Nanobody substitutions against O-acetyl-ADP-ribose deacetylase

Target, a bacterial O-acetyl-ADP-ribose deacetylase: MDGAIHRAGGPAILRECREIRRTRHPDGLPAGRAVTTGGGNLKARFVIHTVGPVWRGGSAGEDGVLADAYRSSIREAEAKGLSSLAFPAISTGVYGFPKDRAARIVAGLLKDYFLGGPKLSRIRMVFFSAADAEIFLKEAAPLLTGSP

Starting nanobody, numbered sequentially along its chain: QVQLQESGGGLVQAGGSLRLSCAASGRTFSDYTMGWFRKAPGKEREFVAAIGGSSGTTYYADSVKGRFAFSRDNAKNTVYLQMNSLKPEDTAVYYCVADNGYSIEIGGGLTFDYWGQGTQVTVSS

The predicted pose of the binder on its target:
Amino acid sequence: MDGAIHRAGGPAILRECREIRRTRHPDGLPAGRAVTTGGGNLKARFVIHTVGPVWRGGSAGEDGVLADAYRSSIREAEAKGLSSLAFPAISTGVYGFPKDRAARIVAGLLKDYFLGGPKLSRIRMVFFSAADAEIFLKEAAPLLTGSP
Amino acid sequence: QVQLQESGGGLVQAGGSLRLSCAASGRTFSDYTMGWFRKAPGKEREFVAAIGGSSGTTYYADSVKGRFAFSRDNAKNTVYLQMNSLKPEDTAVYYCVADNGYSIEIGGGLTFDYWGQGTQVTVSS
Repeated sequence: MDGAIHRAGGPAILRECREIRRTRHPDGLPAGRAVTTGGGNLKARFVIHTVGPVWRGGSAGEDGVLADAYRSSIREAEAKGLSSLAFPAISTGVYGFPKDRAARIVAGLLKDYFLGGPKLSRIRMVFFSAADAEIFLKEAAPLLTGSP
Repeated sequence: QVQLQESGGGLVQAGGSLRLSCAASGRTFSDYTMGWFRKAPGKEREFVAAIGGSSGTTYYADSVKGRFAFSRDNAKNTVYLQMNSLKPEDTAVYYCVADNGYSIEIGGGLTFDYWGQGTQVTVSS
């Protein structure tokens, strides 16, 4: 769970996460799964919490787990009736997932999602650095058509 | 408030060159990702090129690599697409696009906060 979200969202988000862990996920949220809390002090209506894979070289199913983290989060947003969702770059920081490989996986799953009758109208990828956003753009642009 | 205005389109023979310009007004885009998309009749809009706001790194679709060169003049708040060795299949309306340099938005396809109105490029055989 991102510590910055807990600091900004305050104790209500932390209480909900502890309750979900106690009742639904006593051993922690499995990688590739997602749960939803309220937004607390944040401007967003809800916060979706997910766990991406730790990179172990690519032969331990990390691509699939990364895709599942994104898909589970999208399902959570749809279940709440939301029309938009913003993601950080899951697993490409401390967890070590190669940024270009992650970008290809994410762009592909978003292409499939928007072709398949999406309930969300917009998904935004948000990066800590412009360089990381450019890696995503490079991998995503050939896969996706332009939309006004 | 914010406008992107393309210019430099027109009719050119195959093998020829054109330079497209996109001037921005109402906001400075020096740290924005800028790009070009094109729409040919009967085809979906396709990515042509992008230039990163902070790095200045250029990215090209495979179909235009080695023929097109994207550049940025931040003092004039303007970007340029030099198009060389033009082919009839490059015929399209070309759109200048811009978005902040920290996020990428998808909604049916890549979407940018700002889109120009487009300029026609026609390459005759």

Every structure and binding outcome here came from a computed prediction of the interface, not from measurement.

1. G101Q, in the binder's CDR3, left predicted affinity about where it was. The glycine had only grazed target A130 and A133, near the start of a helix, and the glutamine rested against A130. A long polar side chain probably gained little from meeting a lone methyl group. The starting design remained the baseline.

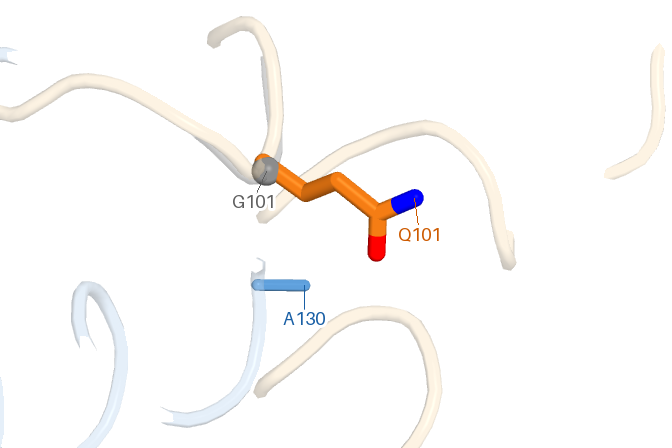
G101Q beside target A130, with the old side chain in gray, the new one in orange and the target in blue. Dashes in these pictures mark polar contacts in a single prediction; the text follows the consensus of the predictions, so the two can differ.

2. Predicted affinity was higher with E105S in CDR3. The glutamate had lain against target R122 and formed a salt bridge with R124, whereas the serine only brushed that strand. Binder D113 picked up a salt bridge to target R122. Meanwhile, binder R45 and S103 lost their hydrogen bonds to target G146 and R124, respectively, and binder F47 left target A141. The shorter side chain may have let the loop settle better around the arginines, although the contacts alone did not explain the gain. This mutant became the baseline.

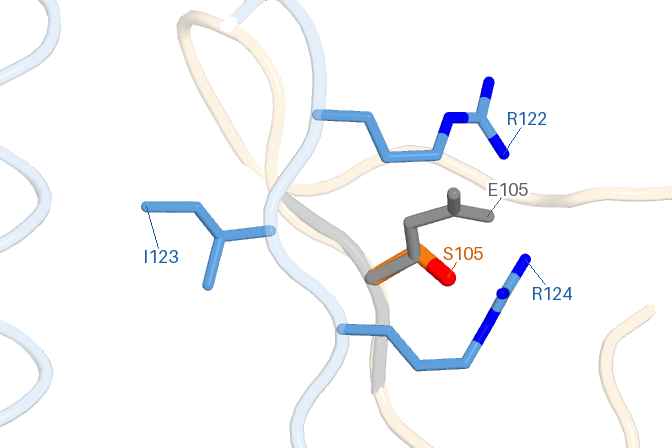
E105S with target R122, I123 and R124.

3. The CDR3 mutant Y102R had much the same predicted affinity as the baseline. Both residues made a main-chain hydrogen bond with target F127. The tyrosine had lain along target F128, S129 and A130, while the arginine touched S129 and hydrogen-bonded to the backbone of F128. Binder I106 also gained contact with target F136. Trading ring packing for a polar bond appeared to be an even exchange, and the substitution was not kept.

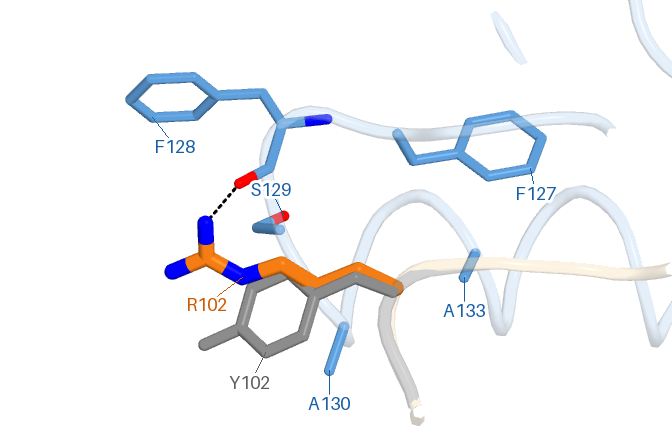
Y102R near target F127, F128, S129 and A130.

4. L110V, in the binder's CDR3, lowered predicted affinity. The leucine had reached target L137, L144 and T145, and its backbone had hydrogen-bonded to that of L144. Valine still met both target leucines but lost T145 and the backbone bond, although binder S103 regained its bond to target R124. A shorter, beta-branched side chain probably could not fit against the end of this helix while keeping the main chain in place. Leucine stayed.

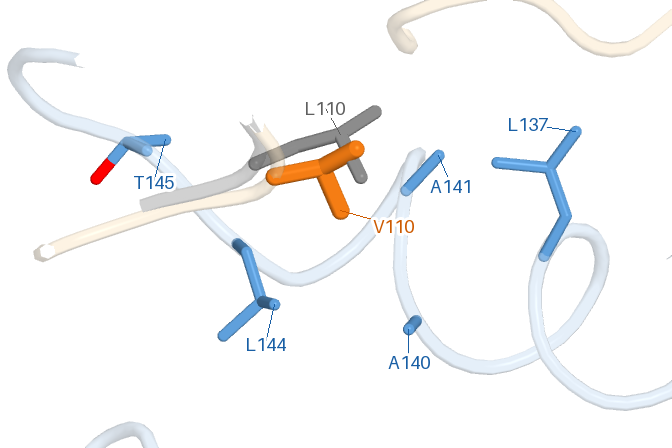
Binder L110V facing target L137, A141, L144 and T145.

5. With S103V in CDR3, predicted affinity was higher. The serine had touched target R124 and V126, and the valine touched only R124. Next door, however, binder I104 gained packing against target F127 and A133. Binder T111 also met target R122, while binder G53 lost its backbone bond to target E134. Valine favors an extended backbone, so it may have steadied the stretch of CDR3 that paired with the target's strand and helped seat its neighbor. S103V joined E105S in the baseline.

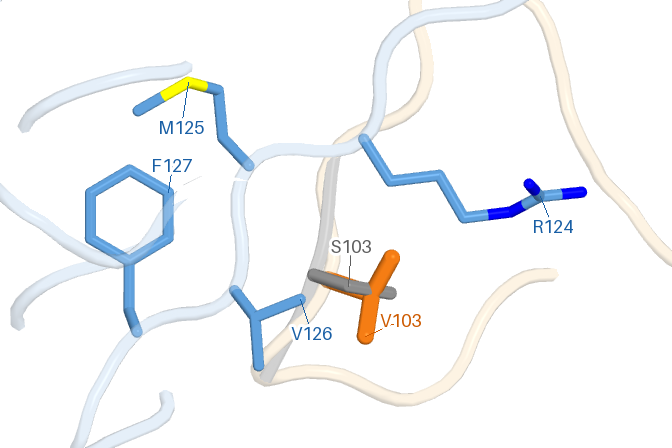
S103V alongside target R124, M125, V126 and F127.

6. Y59L, in CDR2, gave higher predicted affinity. The tyrosine had spanned L137, K138 and A141 on the target helix, and the leucine kept L137 and K138. Nearby, the backbones of binder G56 and T57 formed hydrogen bonds to target E134, and binder S54 came against target A131. Removing the bulky ring plausibly let CDR2 lie closer to the helix while preserving a nonpolar contact. The substitution was carried forward, making the baseline Y59L/S103V/E105S.

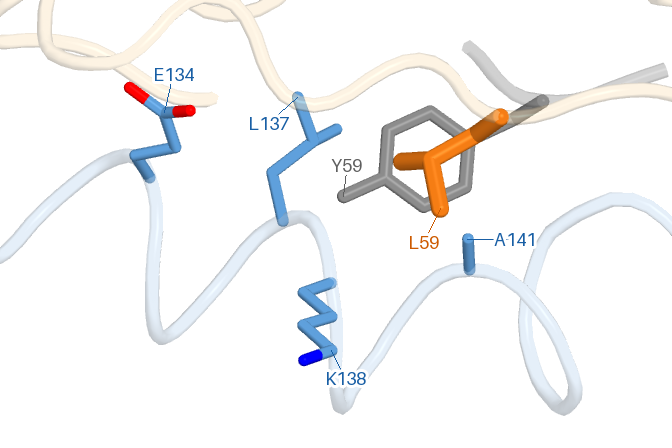
Y59L with target E134, L137, K138 and A141.

7. Predicted affinity hardly moved with S54Y in CDR2. Like the serine, the tyrosine sat against target A130, A131 and E134 and bonded to E134 through its backbone. The ring found no new partner, which suggested that main-chain placement mattered more here than side-chain size. The baseline kept serine.

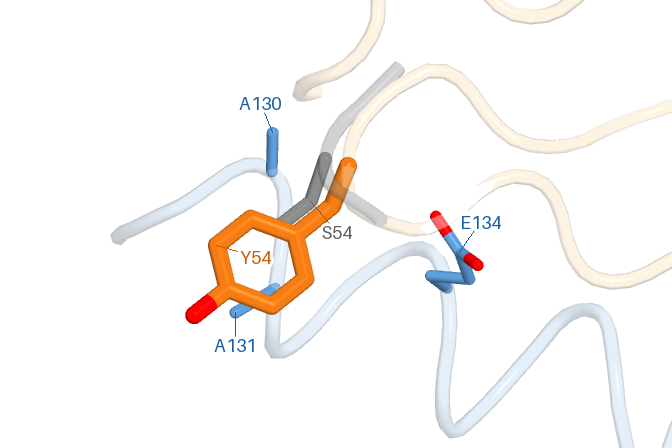
S54Y next to target A130, A131 and E134.

8. L59V, in CDR2, was about level with the baseline in predicted affinity. Valine held on to target L137 and exchanged K138 for A141, which binder L110 now touched as well. Either aliphatic residue seemed to suit this face of the helix, consistent with the earlier gain having come from replacing tyrosine with something more compact. Leucine was retained.

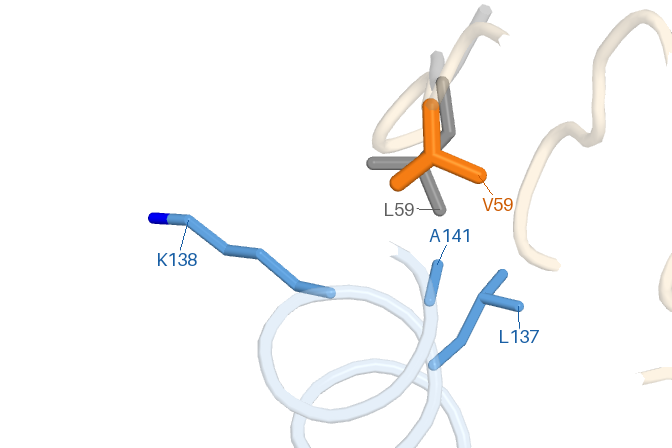
L59V against target L137, K138 and A141.

9. Predicted affinity was lower for the CDR3 mutant I106M. The isoleucine had nestled among target L110, F114 and L144, with its backbone paired to target I123. Methionine kept F114 but otherwise lay against target P118 and S121, and the backbone bond moved to S121. The nanobody shifted on the target: binder Y102 lost its main-chain bond to target F127, and binder L59 slid from target L137 to A141 and P142. The longer, unbranched side chain probably fitted the hydrophobic patch poorly enough to disturb the strand pairing. The mutant was dropped.

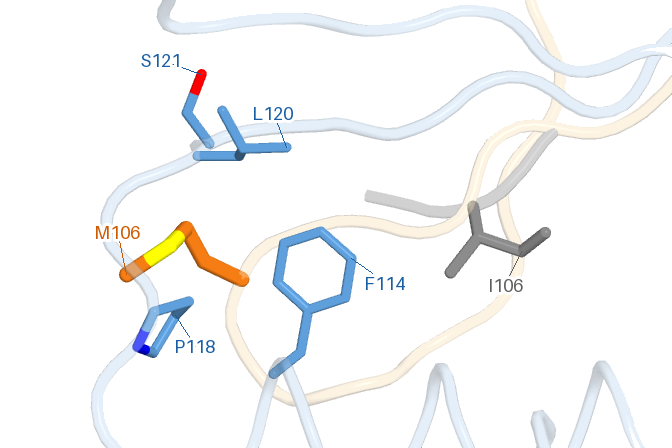
I106M with target F114, P118, L120 and S121, the old binder superimposed on the new pose.

10. Y102S, in CDR3, made no appreciable difference to predicted affinity. Serine preserved the main-chain bond with target F127 and the contact with S129, giving up only the packing against F128. As with arginine, the aromatic ring appeared dispensable so long as the backbone stayed paired. Tyrosine remained in the baseline.

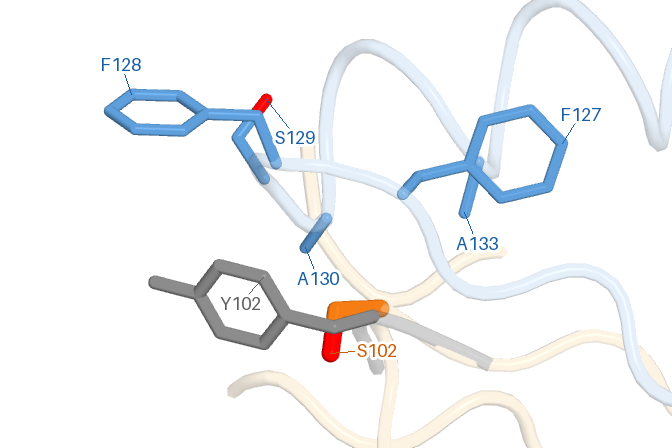
Y102S beside target F127, F128, S129 and A130.

11. Shortening a CDR3 side chain with I104V left predicted affinity essentially unchanged. Valine reproduced the isoleucine's main-chain bond with target M125 and its contacts with target F127, A133, F136 and L137. This hydrophobic site between strand and helix seemed to tolerate the loss of one carbon from a residue that was still nonpolar and beta-branched. The substitution was not adopted.

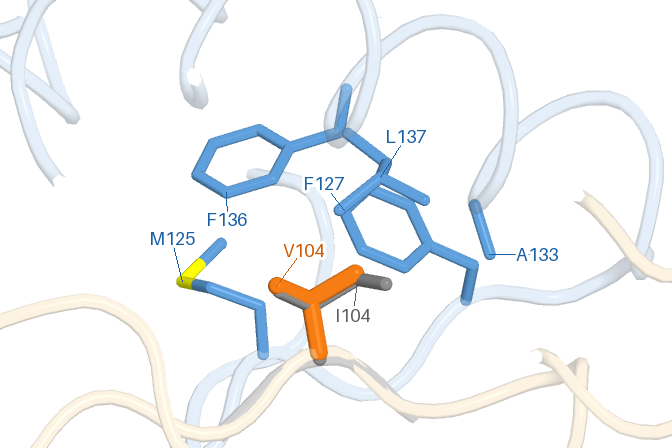
I104V among target M125, F127, A133, F136 and L137.

12. G52N, in CDR2, resulted in lower predicted affinity. The glycine had made only glancing contact with target E134 and L137. Asparagine pressed against E134, and binder S54 lost both its backbone bond to that glutamate and its packing with target A130 and A131. A new contact between binder V103 and target V126 did not compensate. The added side chain likely propped the loop away from the helix, and glycine was kept.

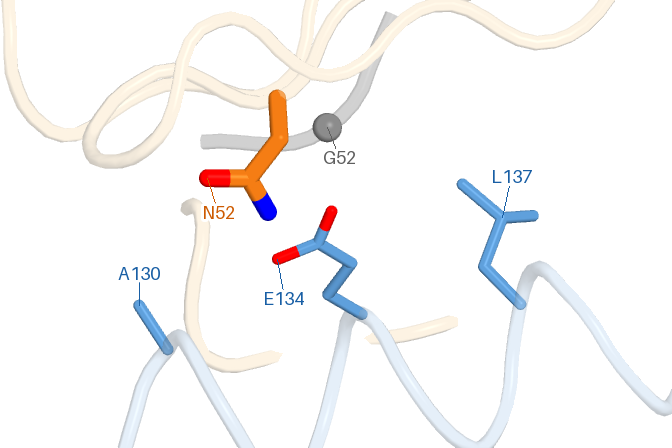
G52N near target A130, E134 and L137.

13. At the same CDR2 position, G52K also put predicted affinity below the baseline. Lysine lay against target E134 and L137 but formed no salt bridge with the glutamate. Binder S54 lost the same contacts as in the asparagine mutant, while binder Y102 gained one with target A130. Because a neutral and a positive side chain caused the same losses, lack of room or a need for glycine's flexibility was a likelier cause than charge. The baseline did not change.

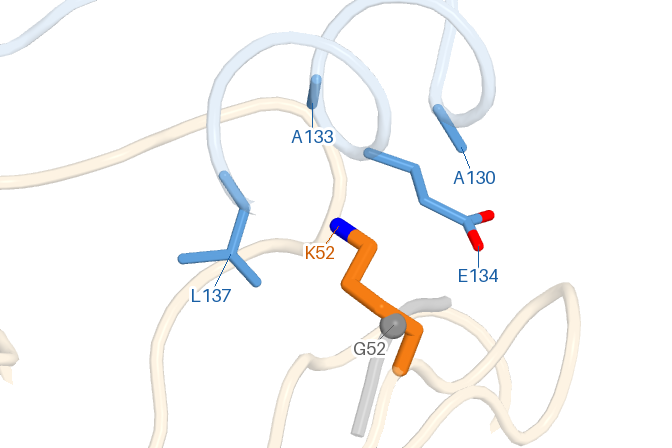
G52K with target A130, A133, E134 and L137.

14. The CDR1 substitution D31S had little effect on predicted affinity. Aspartate and serine each just skimmed target A130, so the position appeared too peripheral for its charge to matter. Binder L59 added a contact with target A141 to no evident benefit, and the mutant was set aside.

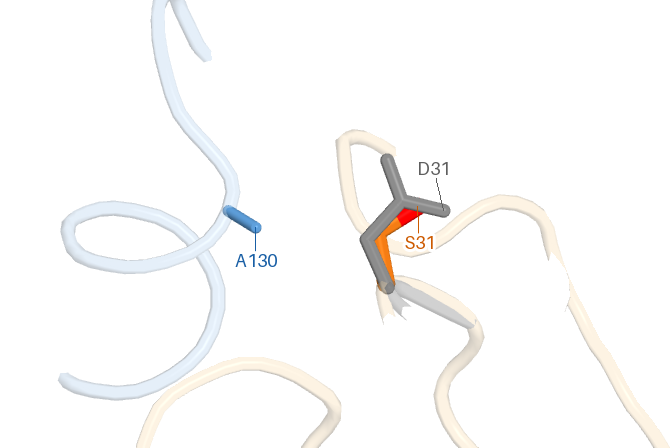
D31S next to target A130.

15. Predicted affinity was far lower with Y102L in CDR3. The tyrosine's backbone had paired with target F127, but the leucine's paired with M125, and its side chain settled among target F127, F136 and L137. That had been the place of binder I104, which lost its bond to target M125 and its contacts with F127 and A133. In the altered pose, binder V103 moved to target R122 and binder D99 formed a salt bridge with target R124. The strand had apparently slipped by two residues. Since arginine and serine were tolerated here, the likely cause was leucine competing for the hydrophobic site, rather than loss of the ring. Tyrosine stayed.

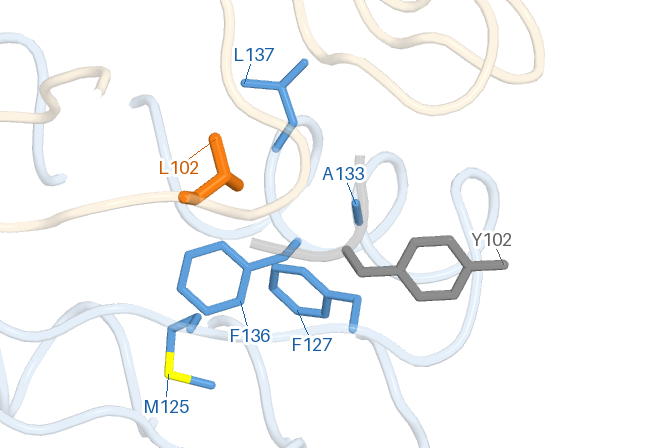
Y102L with target M125, F127, A133, F136 and L137, the old binder overlaid on the new pose.

16. G107N, in CDR3, produced no clear change in predicted affinity. The glycine had sat at the fringe of target F114, S121 and R122, and the asparagine remained only loosely near F114 and S121. Binder I106 exchanged target L110 for F136, and binder T111 lost touch with target R122. The amide seemed to have room but no partner, and it was not carried forward.

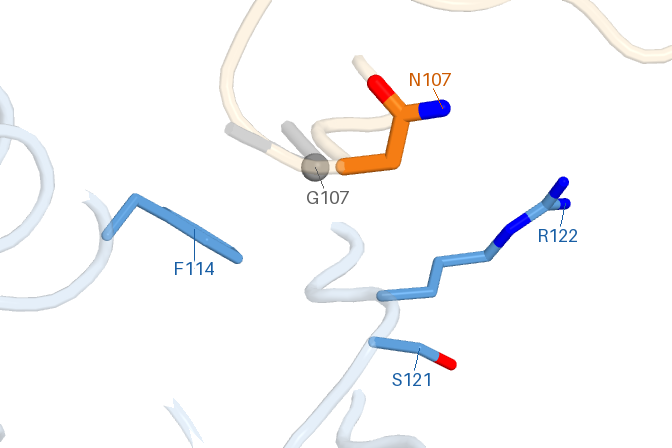
G107N near target F114, S121 and R122.

17. With D113H in CDR3, predicted affinity stayed about the same. The aspartate had formed salt bridges with target R122 and R124, whereas the histidine made no lasting contact with the target. Binder T111 also came away from target R122. Exposed salt bridges often do little more than repay the cost of displacing water, which may explain why their loss went unfelt. The baseline kept aspartate.

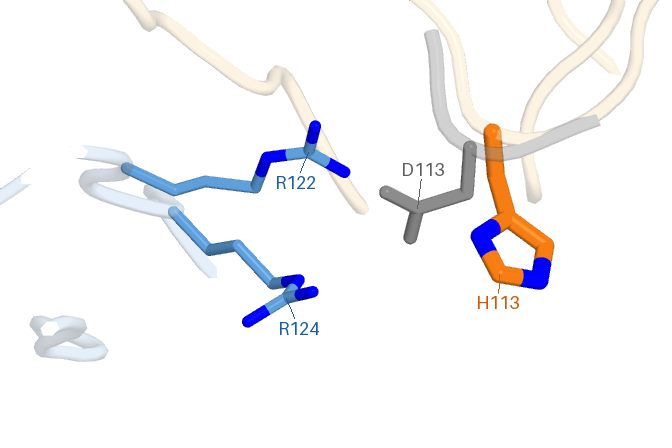
D113H with target R122 and R124.

The best design overall was Y59L/S103V/E105S. Its predicted affinity was far higher than that of the starting nanobody, and its interface was modelled with confidence.

Final sequence: QVQLQESGGGLVQAGGSLRLSCAASGRTFSDYTMGWFRKAPGKEREFVAAIGGSSGTTLYADSVKGRFAFSRDNAKNTVYLQMNSLKPEDTAVYYCVADNGYVISIGGGLTFDYWGQGTQVTVSS

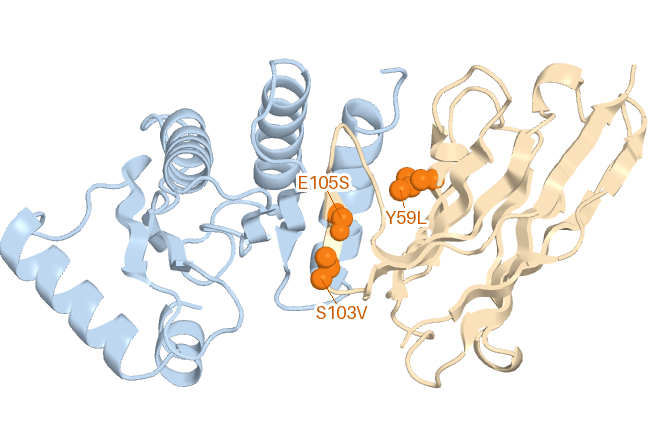
The whole final complex, with the target in pale blue, the binder in pale orange and the Y59L/S103V/E105S side chains as orange spheres.

The predictions favored a binder whose CDR3 paired with the target as a strand, with the backbones of binder positions 102, 104 and 106 bonded to target F127, M125 and I123, respectively. Nonpolar binder side chains anchored this arrangement: isoleucine or valine at 104, isoleucine rather than methionine at 106, and leucine rather than valine at 110, against target L137 and L144. Between the strand's anchors, valine was preferred to serine at 103 and serine to glutamate at 105. Binder position 102 accepted tyrosine, arginine or serine.

In CDR2, the predictions favored a loop lying close to the target helix, with binder residues 54 to 57 hydrogen-bonded to target E134. That went with glycine at binder position 52 and a compact aliphatic residue, leucine or valine, at 59. The substitutions tried at binder positions 31, 54, 101, 107 and 113 made little difference, and salt bridges to target R122 and R124 were a poor guide to predicted affinity. The modelled changes to avoid in the binder were added bulk at 52, a shortened anchor at 110, and side chains that displaced the CDR3 strand, namely methionine at 106 and, above all, leucine at 102.